The target is phage protein U from Anaerobiospirillum thomasii.

Target sequence: MSLGVLGYFGNGLKAVLFTCSSLQVLTFKDVQVNRSARYAQHDVIGAMPINEYVGKSLSTVSFTITLSQDHNAVPMLYFDVLKNILESGQAQKLILGPDYMGEFVLESYDENRKHFTGIGICTFAEVTLHLREVGGFNLLNEIVNKVKEVIS

Starting binder sequence: SREAVIRQFQRNVRKLERRERATRDERKRRLIRMFIDDRRLQIEELRAGEESGVTESMIMLAVLQQKQLLAQ

Structure prediction before any mutation:
């Protein structure tokens, strides 16, 4: 495991870095990955049906992060970044440990705010992220890049 | 100020580029290149100003990210 950096969910300024260092601790846990394939069932007269492989479904990934003011992961700042990621609809690169998982959109997230100051500022929360894989070829980005080339 | 942050990010990109060249592990080199590319995007977003939709929270966290990436 690389010292300090445990992973990343980001694209430019819309980003969360997962760390375990003297500067910050922001870790992930309970990683669940769903991978599936699609089959079409065809009935055959007088025999068992046959399955035709038609492709794979887009994967989903979920995991929980811990946001603690005591570990320099101020929850309110991360709530803002996550809200902006969700509302952007943009894909982010996902790295968990040594694995580059690909590009994912944030479909939803659950905030569990657990500790507060006397004036109601959250100091500790657990957030569960629900991510979905972006399909293989990112056509929109390619179109945008080609338009930039023509216009420039 | 945003100009100061941009200059800091530019210096950090150069440090990461040197680290990329010094790193022999192919997987690690690709990860470093990915972080370099995102840092360059961050600089573009900061230069765009208000039109980019950048919040103060995003800038603060990006500065912290730089410290983490460089400390290694």
């Amino acid at each position: 495991m690389s010292l300090g950096v445990l992973g990343y969910f980001g694209n430019g300024l819309k980003a969360v870095l997962f760390t375990c260092s003297s500067l910050q601790v922001l870790t992930f846990k309970d990683v669940q990955v769903n991978r599936s394939a699609r089959y079409a069932q065809h009935d055959v007269i007088g025999a068992m049906p046959i399955n035709e492989y038609v492709g794979k479904s887009l994967s989903t990934v979920s995991f929980t992060i811990t946001l603690s003011q005591d570990h320099n992961a101020v929850p309110m700042l991360y709530f803002d970044v996550l809200k902006n990621i969700l509302e952007s609809g943009q894909a982010q690169k996902l790295i968990l440990g040594p694995d580059y998982m690909g590009e994912f959109v944030l479909e939803s997230y659950d905030e569990n705010r657990k500790h507060f100051t006397g004036i109601g500022i959250c100091t500790f929360a657990e957030v569960t992220l629900h991510l979905r894989e972006v399909g293989g070829f990112n056509l929109l980005n390619e179109i945008v890049n080609k338009v930039k080339e023509v216009i420039s | 100020s945003r100009e100061a942050v941009i200059r800091q990010f530019q210096r950090n990109v150069r440090k990461l580029e040197r680290r990329e060249r010094a790193t022999r592990d192919e997987r690690k080199r690709r990860l470093i290149r990915m972080f370099i590319d995102d840092r360059r995007l961050q600089i573009e977003e900061l230069r765009a100003g208000e039109e980019s939709g950048v919040t103060e929270s995003m800038i603060m966290l990006a500065v912290l990210q730089q410290k983490q990436l460089l400390a290694q």

All structures and binding outcomes described here are computed predictions, not measurements.

## Mutant 1: D38Y and Q68L

For the D38Y/Q68L mutant, predicted binding is worse than for the starting design, which remains the current lead. On binder helix 2, Asp38 hydrogen-bonds to target Tyr8 and forms a salt bridge with target Lys93. Tyrosine still touches Tyr8 but makes neither bond. On helix 3, leucine gives up Gln68's hydrogen bond to target Ser21 and lies against target Leu23, Gln24 and Asn72. The binder shifts, and the added hydrophobic surface apparently fails to repay the lost polar bonds.

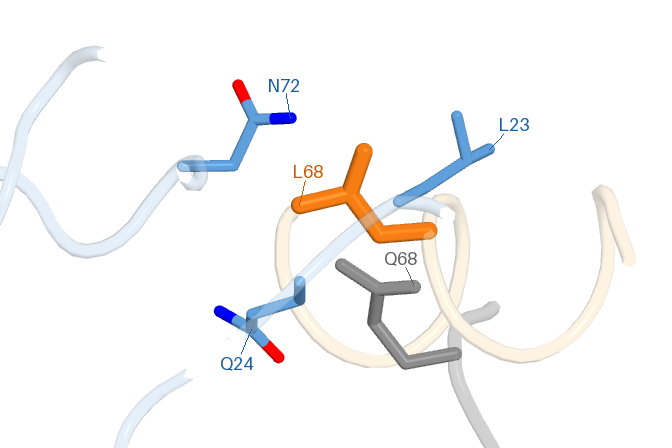
Q68L near target Leu23, Gln24 and Asn72, with the old binder laid onto the new pose, the old side chain gray, the new one orange and target residues blue. These views use one predicted model apiece and draw its polar contacts as dashes; a bond that most other predictions lack is treated as absent in the text.

## Mutant 2: L41V and Q65H

With L41V and Q65H, computed binding comes out weaker than for the current lead, and neither is kept. On binder helix 2, Leu41 covers target Asn11 and Gly12, whereas the shorter valine reaches only Gly12. On helix 3, histidine trades Gln65's hydrogen bond to the backbone of target Ala15 for contact with target Val16, while staying against target Leu17. Either mutation could be responsible.

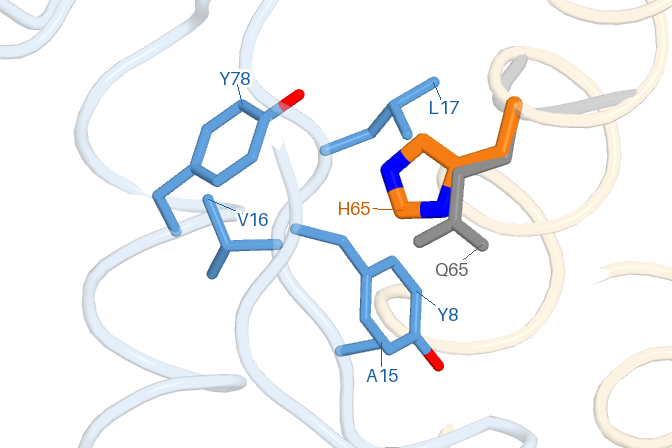
Q65H with target Ala15, Val16 and Leu17.

## Mutant 3: F35H and Q65L

Upon mutations F35H and Q65L, the complex is predicted to form far less readily, so the current lead stands. The mutant has no reliable placement, leaving only the old contacts to reason from. Phe35 on binder helix 2 rests on target Tyr8 and Leu17, a greasy surface that may suit histidine poorly. Leucine at binder position 65 also lacks glutamine's polar tip.

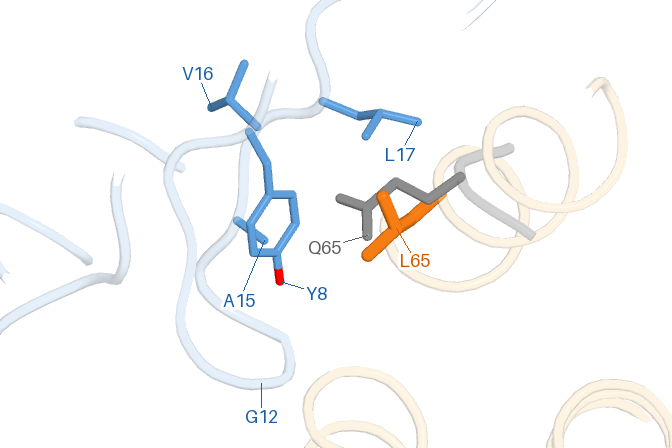
Q65L laid onto the earlier design's pose, near target Ala15, Val16 and Leu17.

## Mutant 4: T55N and K67V

The T55N/K67V mutant, modelled with the target, seems to bind about as well as the current lead and does not replace it. In the binder loop before helix 3, asparagine preserves Thr55's hydrogen bond to target Asp80, as another small donor reasonably might. Binder position 67, on helix 3, only grazes target Leu23 as either lysine or valine.

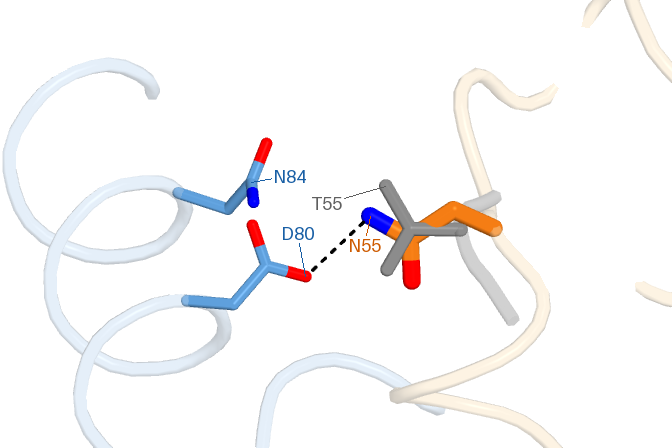
T55N beside target Asp80 and Asn84.

## Mutant 5: M60R and Q65N

For the M60R/Q65N mutant, the interface is predicted to bind better, and this design becomes the current lead. Both positions are on binder helix 3. Arg60 does not consistently retain methionine's contact with target Leu77. The shorter Asn65 stays against target Leu17 but drops the bond to the backbone of target Ala15, so that bond appears dispensable.

Gains appear farther along the binder, where Gln68 adds a hydrogen bond to target Gln24 and Gln72 meets target Gly4. The end of the helix may sit more snugly, but neither mutation can be credited alone.

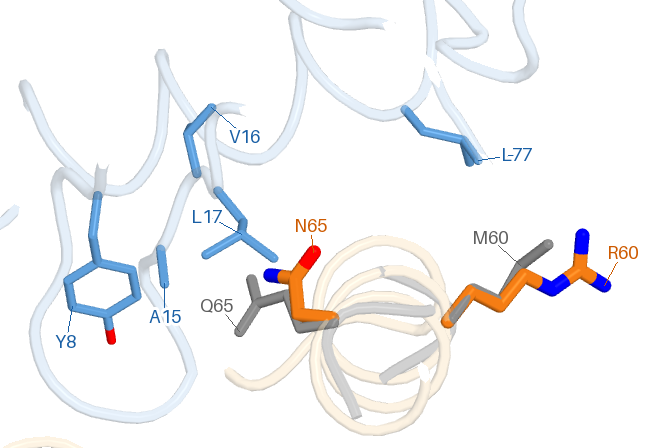
Q65N and M60R with target Ala15, Leu17 and Leu77.

## Mutant 6: L61Q and Q68E

With L61Q and Q68E, predicted binding is far weaker than for the current lead, and both are discarded. Leu61 on binder helix 3 nestles among target Leu77, Tyr78 and Val81. Glutamine hydrogen-bonds to Tyr78 but loses Val81. Binder Glu68 keeps glutamine's bonds to target Thr19 and Ser21 but not to target Gln24. The binder shifts, and its Thr55 and Ser57 let go of target Asp80. A new hydrogen bond need not compensate for putting a polar group in a hydrophobic patch.

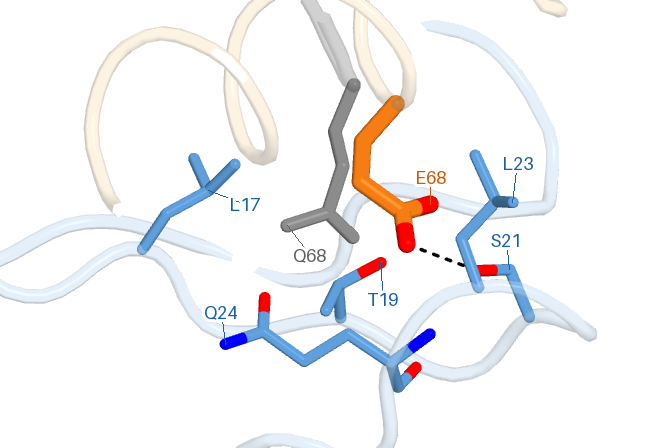
Q68E among target Thr19, Ser21, Leu23 and Gln24.

## Mutant 7: Q68P and L69M

Upon mutations Q68P and L69M, the modelled complex forms far less readily, and the current lead is unchanged. No dependable binding position emerges. Proline cannot make binder Gln68's hydrogen bonds to target Thr19, Ser21 and Gln24, and it tends to break helices. It is the likelier cause, since binder Leu69 only brushes target Val5 and Leu17.

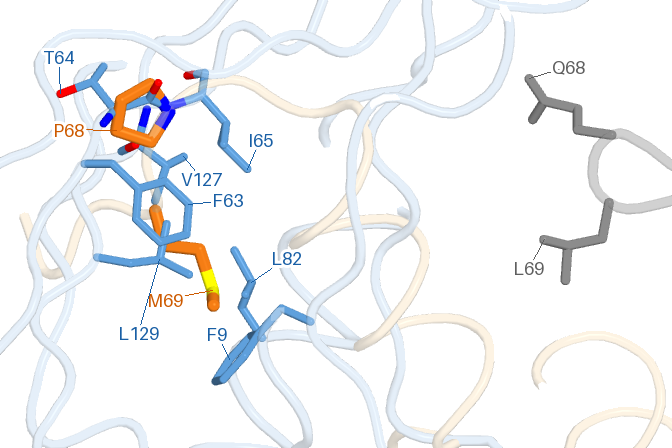
Q68P and L69M laid onto the earlier design's pose, with target Phe9, Phe63, Thr64 and Ile65 among the residues drawn.

## Mutant 8: F35Y and E45I

In the model, the F35Y/E45I mutant looks a far weaker binder and is set aside. In the current lead, binder Phe35 touches target Tyr8, while Glu45, also on helix 2, lies along target Gly12 and Leu13 and hydrogen-bonds to the Leu13 backbone. Isoleucine's side chain cannot make that bond. The mutant docks differently, with Tyr35 at target Leu77, Asp80 and Val81, and Ile45 at target Thr19, Leu23 and Gln24. These new contacts probably signal that the original fit has been lost.

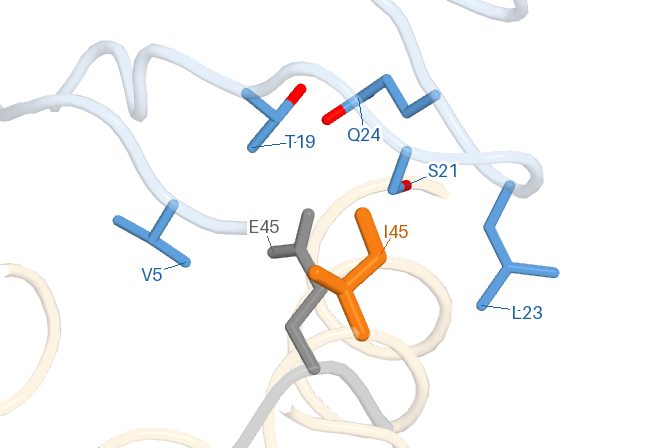
E45I near target Thr19, Leu23 and Gln24, with the old binder laid onto the new pose.

## Mutant 9: E44D and E45N

For the E44D/E45N mutant, computed binding is far worse, so the current lead stays. The mutant's placement is uncertain. Binder Glu44 has no lasting target contact, which directs suspicion to position 45, where the shorter, neutral asparagine may fail to engage the backbone of target Leu13. Both new residues also favor helices less than glutamate does.

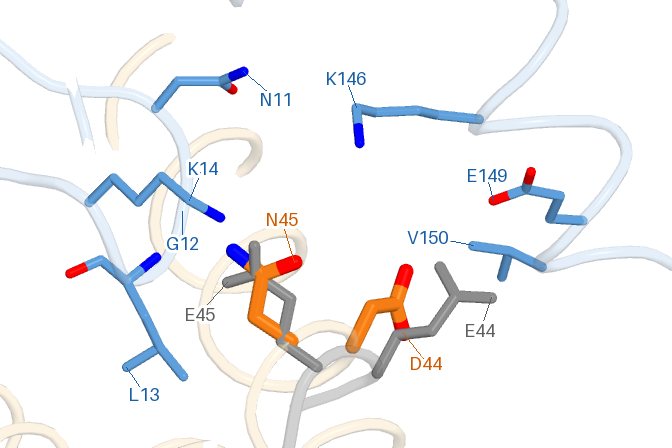
E45N and E44D laid onto the earlier design's pose, near target Gly12, Leu13 and Lys14.

## Mutant 10: Q42Y and M58E

With Q42Y and M58E, binding is expected to be far weaker than for the current lead, and neither carries forward. The model finds no convincing arrangement. Gln42 on binder helix 2 hydrogen-bonds to the backbone of target Gly12 and touches target Leu13, where a tyrosine ring may be too bulky. Met58 on helix 3 rests against target Lys14 and Asn84. Glutamate could in principle pair with that lysine, but offers less nonpolar surface.

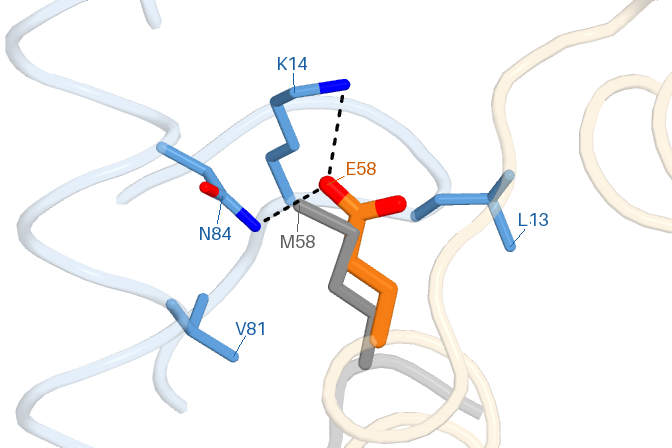
M58E with target Leu13, Lys14, Val81 and Asn84.

## Mutant 11: M34E and D38A

Upon mutations M34E and D38A, the complex is predicted to form far less readily, and the current lead holds. Again the binder cannot be placed reliably. On its helix 2, Met34 lies against target Lys93, Ile95 and Tyr100, a largely nonpolar surface that probably disfavors glutamate. Alanine removes binder Asp38's bonds to target Tyr8 and Lys93. Mutant 1 also lost those bonds and fared worse, though it too carried a second mutation.

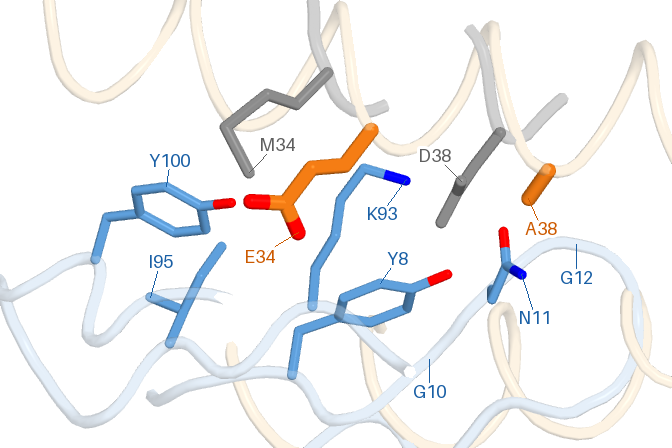
D38A and M34E laid onto the earlier design's pose, near target Tyr8, Lys93, Ile95 and Tyr100.

## Mutant 12: R2Y and I59V

Modelled in complex with the target, the R2Y/I59V mutant is seemingly a stronger binder and becomes the current lead. Neither binder position 2, near the N-terminus, nor position 59, on helix 3, makes sustained contact with the target before or after mutation. The contacts do not explain the gain.

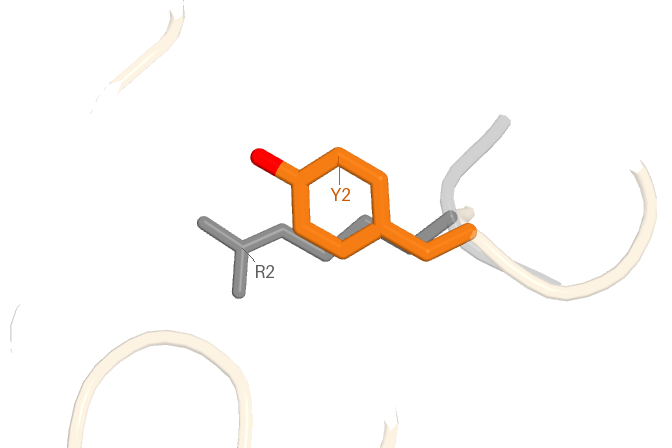
R2Y, with no target residue close enough to be drawn.

## Mutant 13: L64S

For the L64S mutant, the interface is predicted to bind worse, so leucine stays. Leu64 on binder helix 3 lightly touches target Gln24, Asn72 and Tyr78, whereas serine grazes only Gln24. This single mutation suggests that even loose contacts can matter, although serine's lower helix propensity may also contribute.

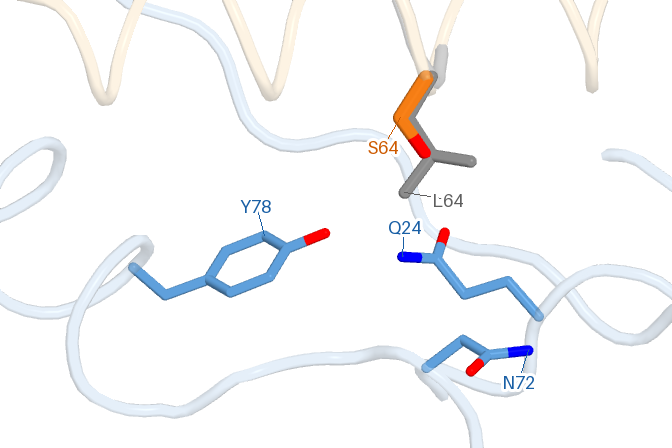
L64S with target Gln24, Asn72 and Tyr78.

## Mutant 14: F35V and L69M

With F35V and L69M, modelled binding comes out weaker than for the current lead, and both are dropped. At binder position 35, valine loses phenylalanine's hold on target Tyr8. Binder Met69 makes firmer contact with target Leu17 than leucine does, without saving the pair. Histidine, tyrosine and valine at position 35 have each appeared in poorer double mutants, which hints at a preference for a large, wholly nonpolar ring.

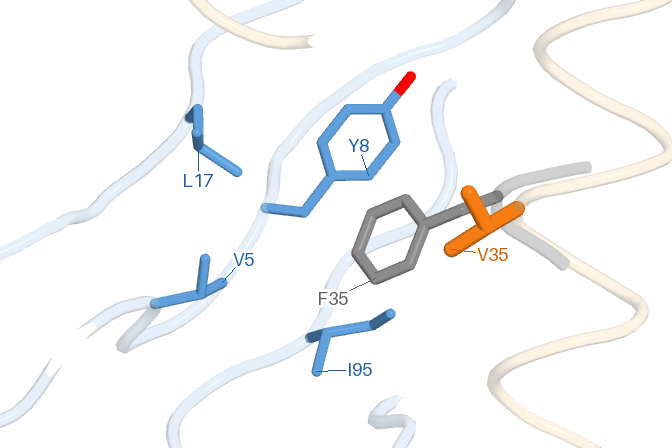
F35V with target Val5, Tyr8, Leu17 and Ile95.

## Mutant 15: E45Q and A62P

Upon mutations E45Q and A62P, the computed complex forms far less readily, leaving the current lead in place. No trustworthy structure results. Glutamine matches binder Glu45 in length but lacks its charge, and may bond less well to the backbone of target Leu13. Binder Ala62 hardly touches Leu13, but proline in the middle of helix 3 could kink it and account for the loss by itself.

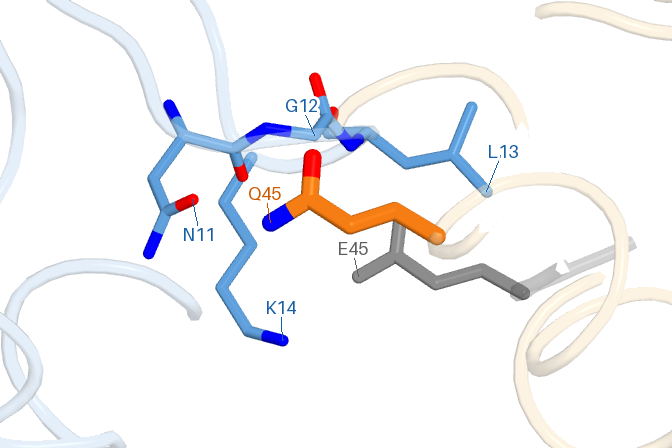
E45Q laid onto the earlier design's pose, near target Gly12, Leu13 and Lys14.

## Mutant 16: Q68E

The Q68E mutant appears a weaker binder in the model and is not adopted. Binder Glu68 still lies against target Leu17, Thr19 and Leu23 and hydrogen-bonds to target Thr19 and Ser21, but the bond to target Gln24 disappears. Glutamine's amide can both donate and accept hydrogen bonds, while a carboxylate only accepts and costs more to bury, which plausibly explains the decline. The larger loss in mutant 6 suggests that L61Q did additional harm there.

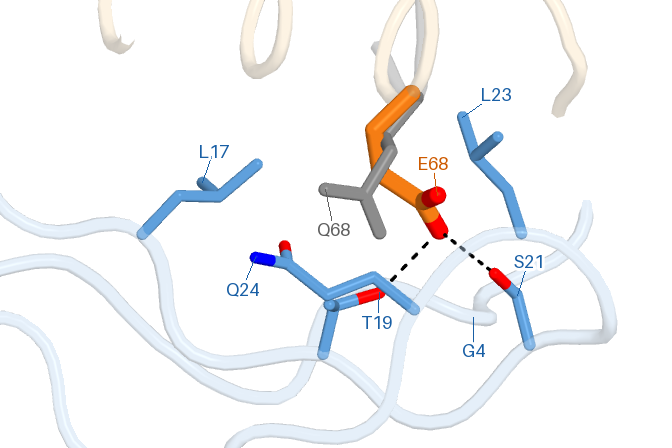
Q68E with target Leu17, Thr19, Ser21, Leu23 and Gln24.

## Mutant 17: S52T and S57K

For the S52T/S57K mutant, predicted binding is worse, and the current lead is retained. In the binder loop, threonine loses Ser52's faint contact with target Lys14. On helix 3, lysine replaces Ser57's hydrogen bond to target Asp80 with a salt bridge. However, binder Thr55 loses its own bond to Asp80, and binder Leu61 parts from target Val81. The long lysine may disturb a fit that small polar residues serve better.

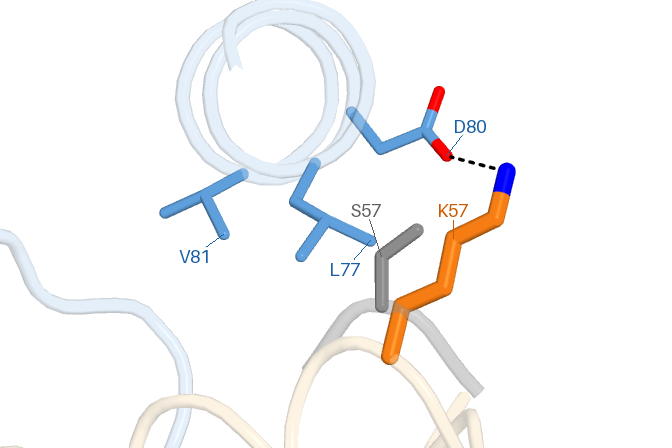
S57K with target Leu77, Asp80 and Val81.

## Mutant 18: R39T

With R39T, predicted binding comes out stronger than for the current lead, and the mutation is kept. Position 39 on binder helix 2 has no persistent target contact as either arginine or threonine. One helical turn away, binder Phe35 gains contact with target Ile95, so the benefit may be indirect, with the smaller residue letting the ring settle.

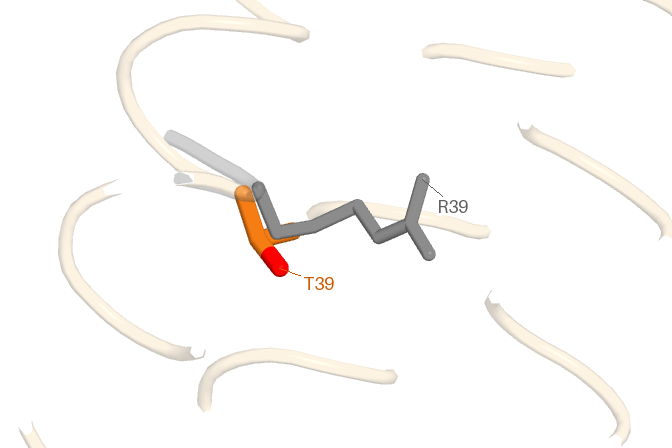
R39T, with no target residue near enough to be drawn.

## What the target wants from a binder

The best design overall is mutant 18, which carries R2Y, R39T, I59V, M60R and Q65N. It is predicted to bind far better than the starting design, through a confidently modelled interface.

Final binder sequence: SYEAVIRQFQRNVRKLERRERATRDERKRRLIRMFIDDTRLQIEELRAGEESGVTESMVRLAVLNQKQLLAQ

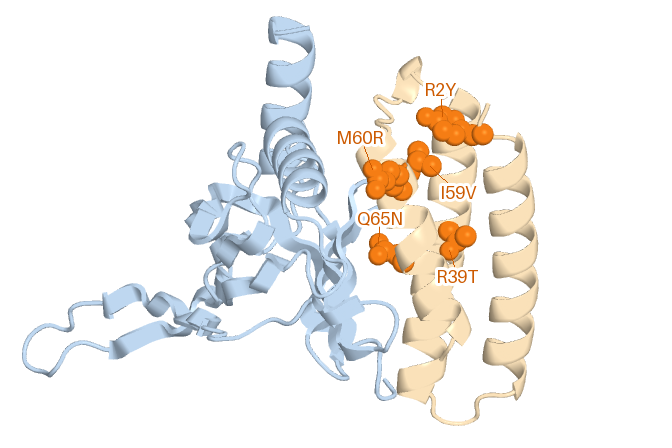
The whole final complex, with the target pale blue, the binder pale orange and side chains that differ from the start as orange spheres.

On binder helix 2, the predictions favor nonpolar Leu31, Met34 and Phe35 over the patch formed by target Tyr8, Ile95 and Tyr100. Beside them, Asp38 supplies a short acidic side chain for target Tyr8 and Lys93, and Arg27 pairs with target Asp99. The target loop at Gly12 and Leu13 suits long polar side chains that reach its backbone, binder Gln42 and Glu45, with hydrophobic cover from Leu41, Leu46, Val54 and Met58.

In the binder's connecting loop and helix 3, the predictions favor small hydrogen-bond donors at 55 and 57 near target Asp80, leucine at 61 against target Leu77, Tyr78 and Val81, and leucine over serine at 64. Binder Asn65 sits against target Leu17, and Arg60 does reach target Leu77 in the final model. Binder position 68 prefers glutamine, whose neutral amide links target Thr19, Ser21 and Gln24.

The predictions disfavor proline in helix 3, polar replacements on hydrophobic patches, and new contacts that displace established ones. Only the preferences at binder positions 39, 64 and 68 rest on single mutations, so the others are less certain. Every improvement preserves the main anchors and changes residues beside them or away from the interface.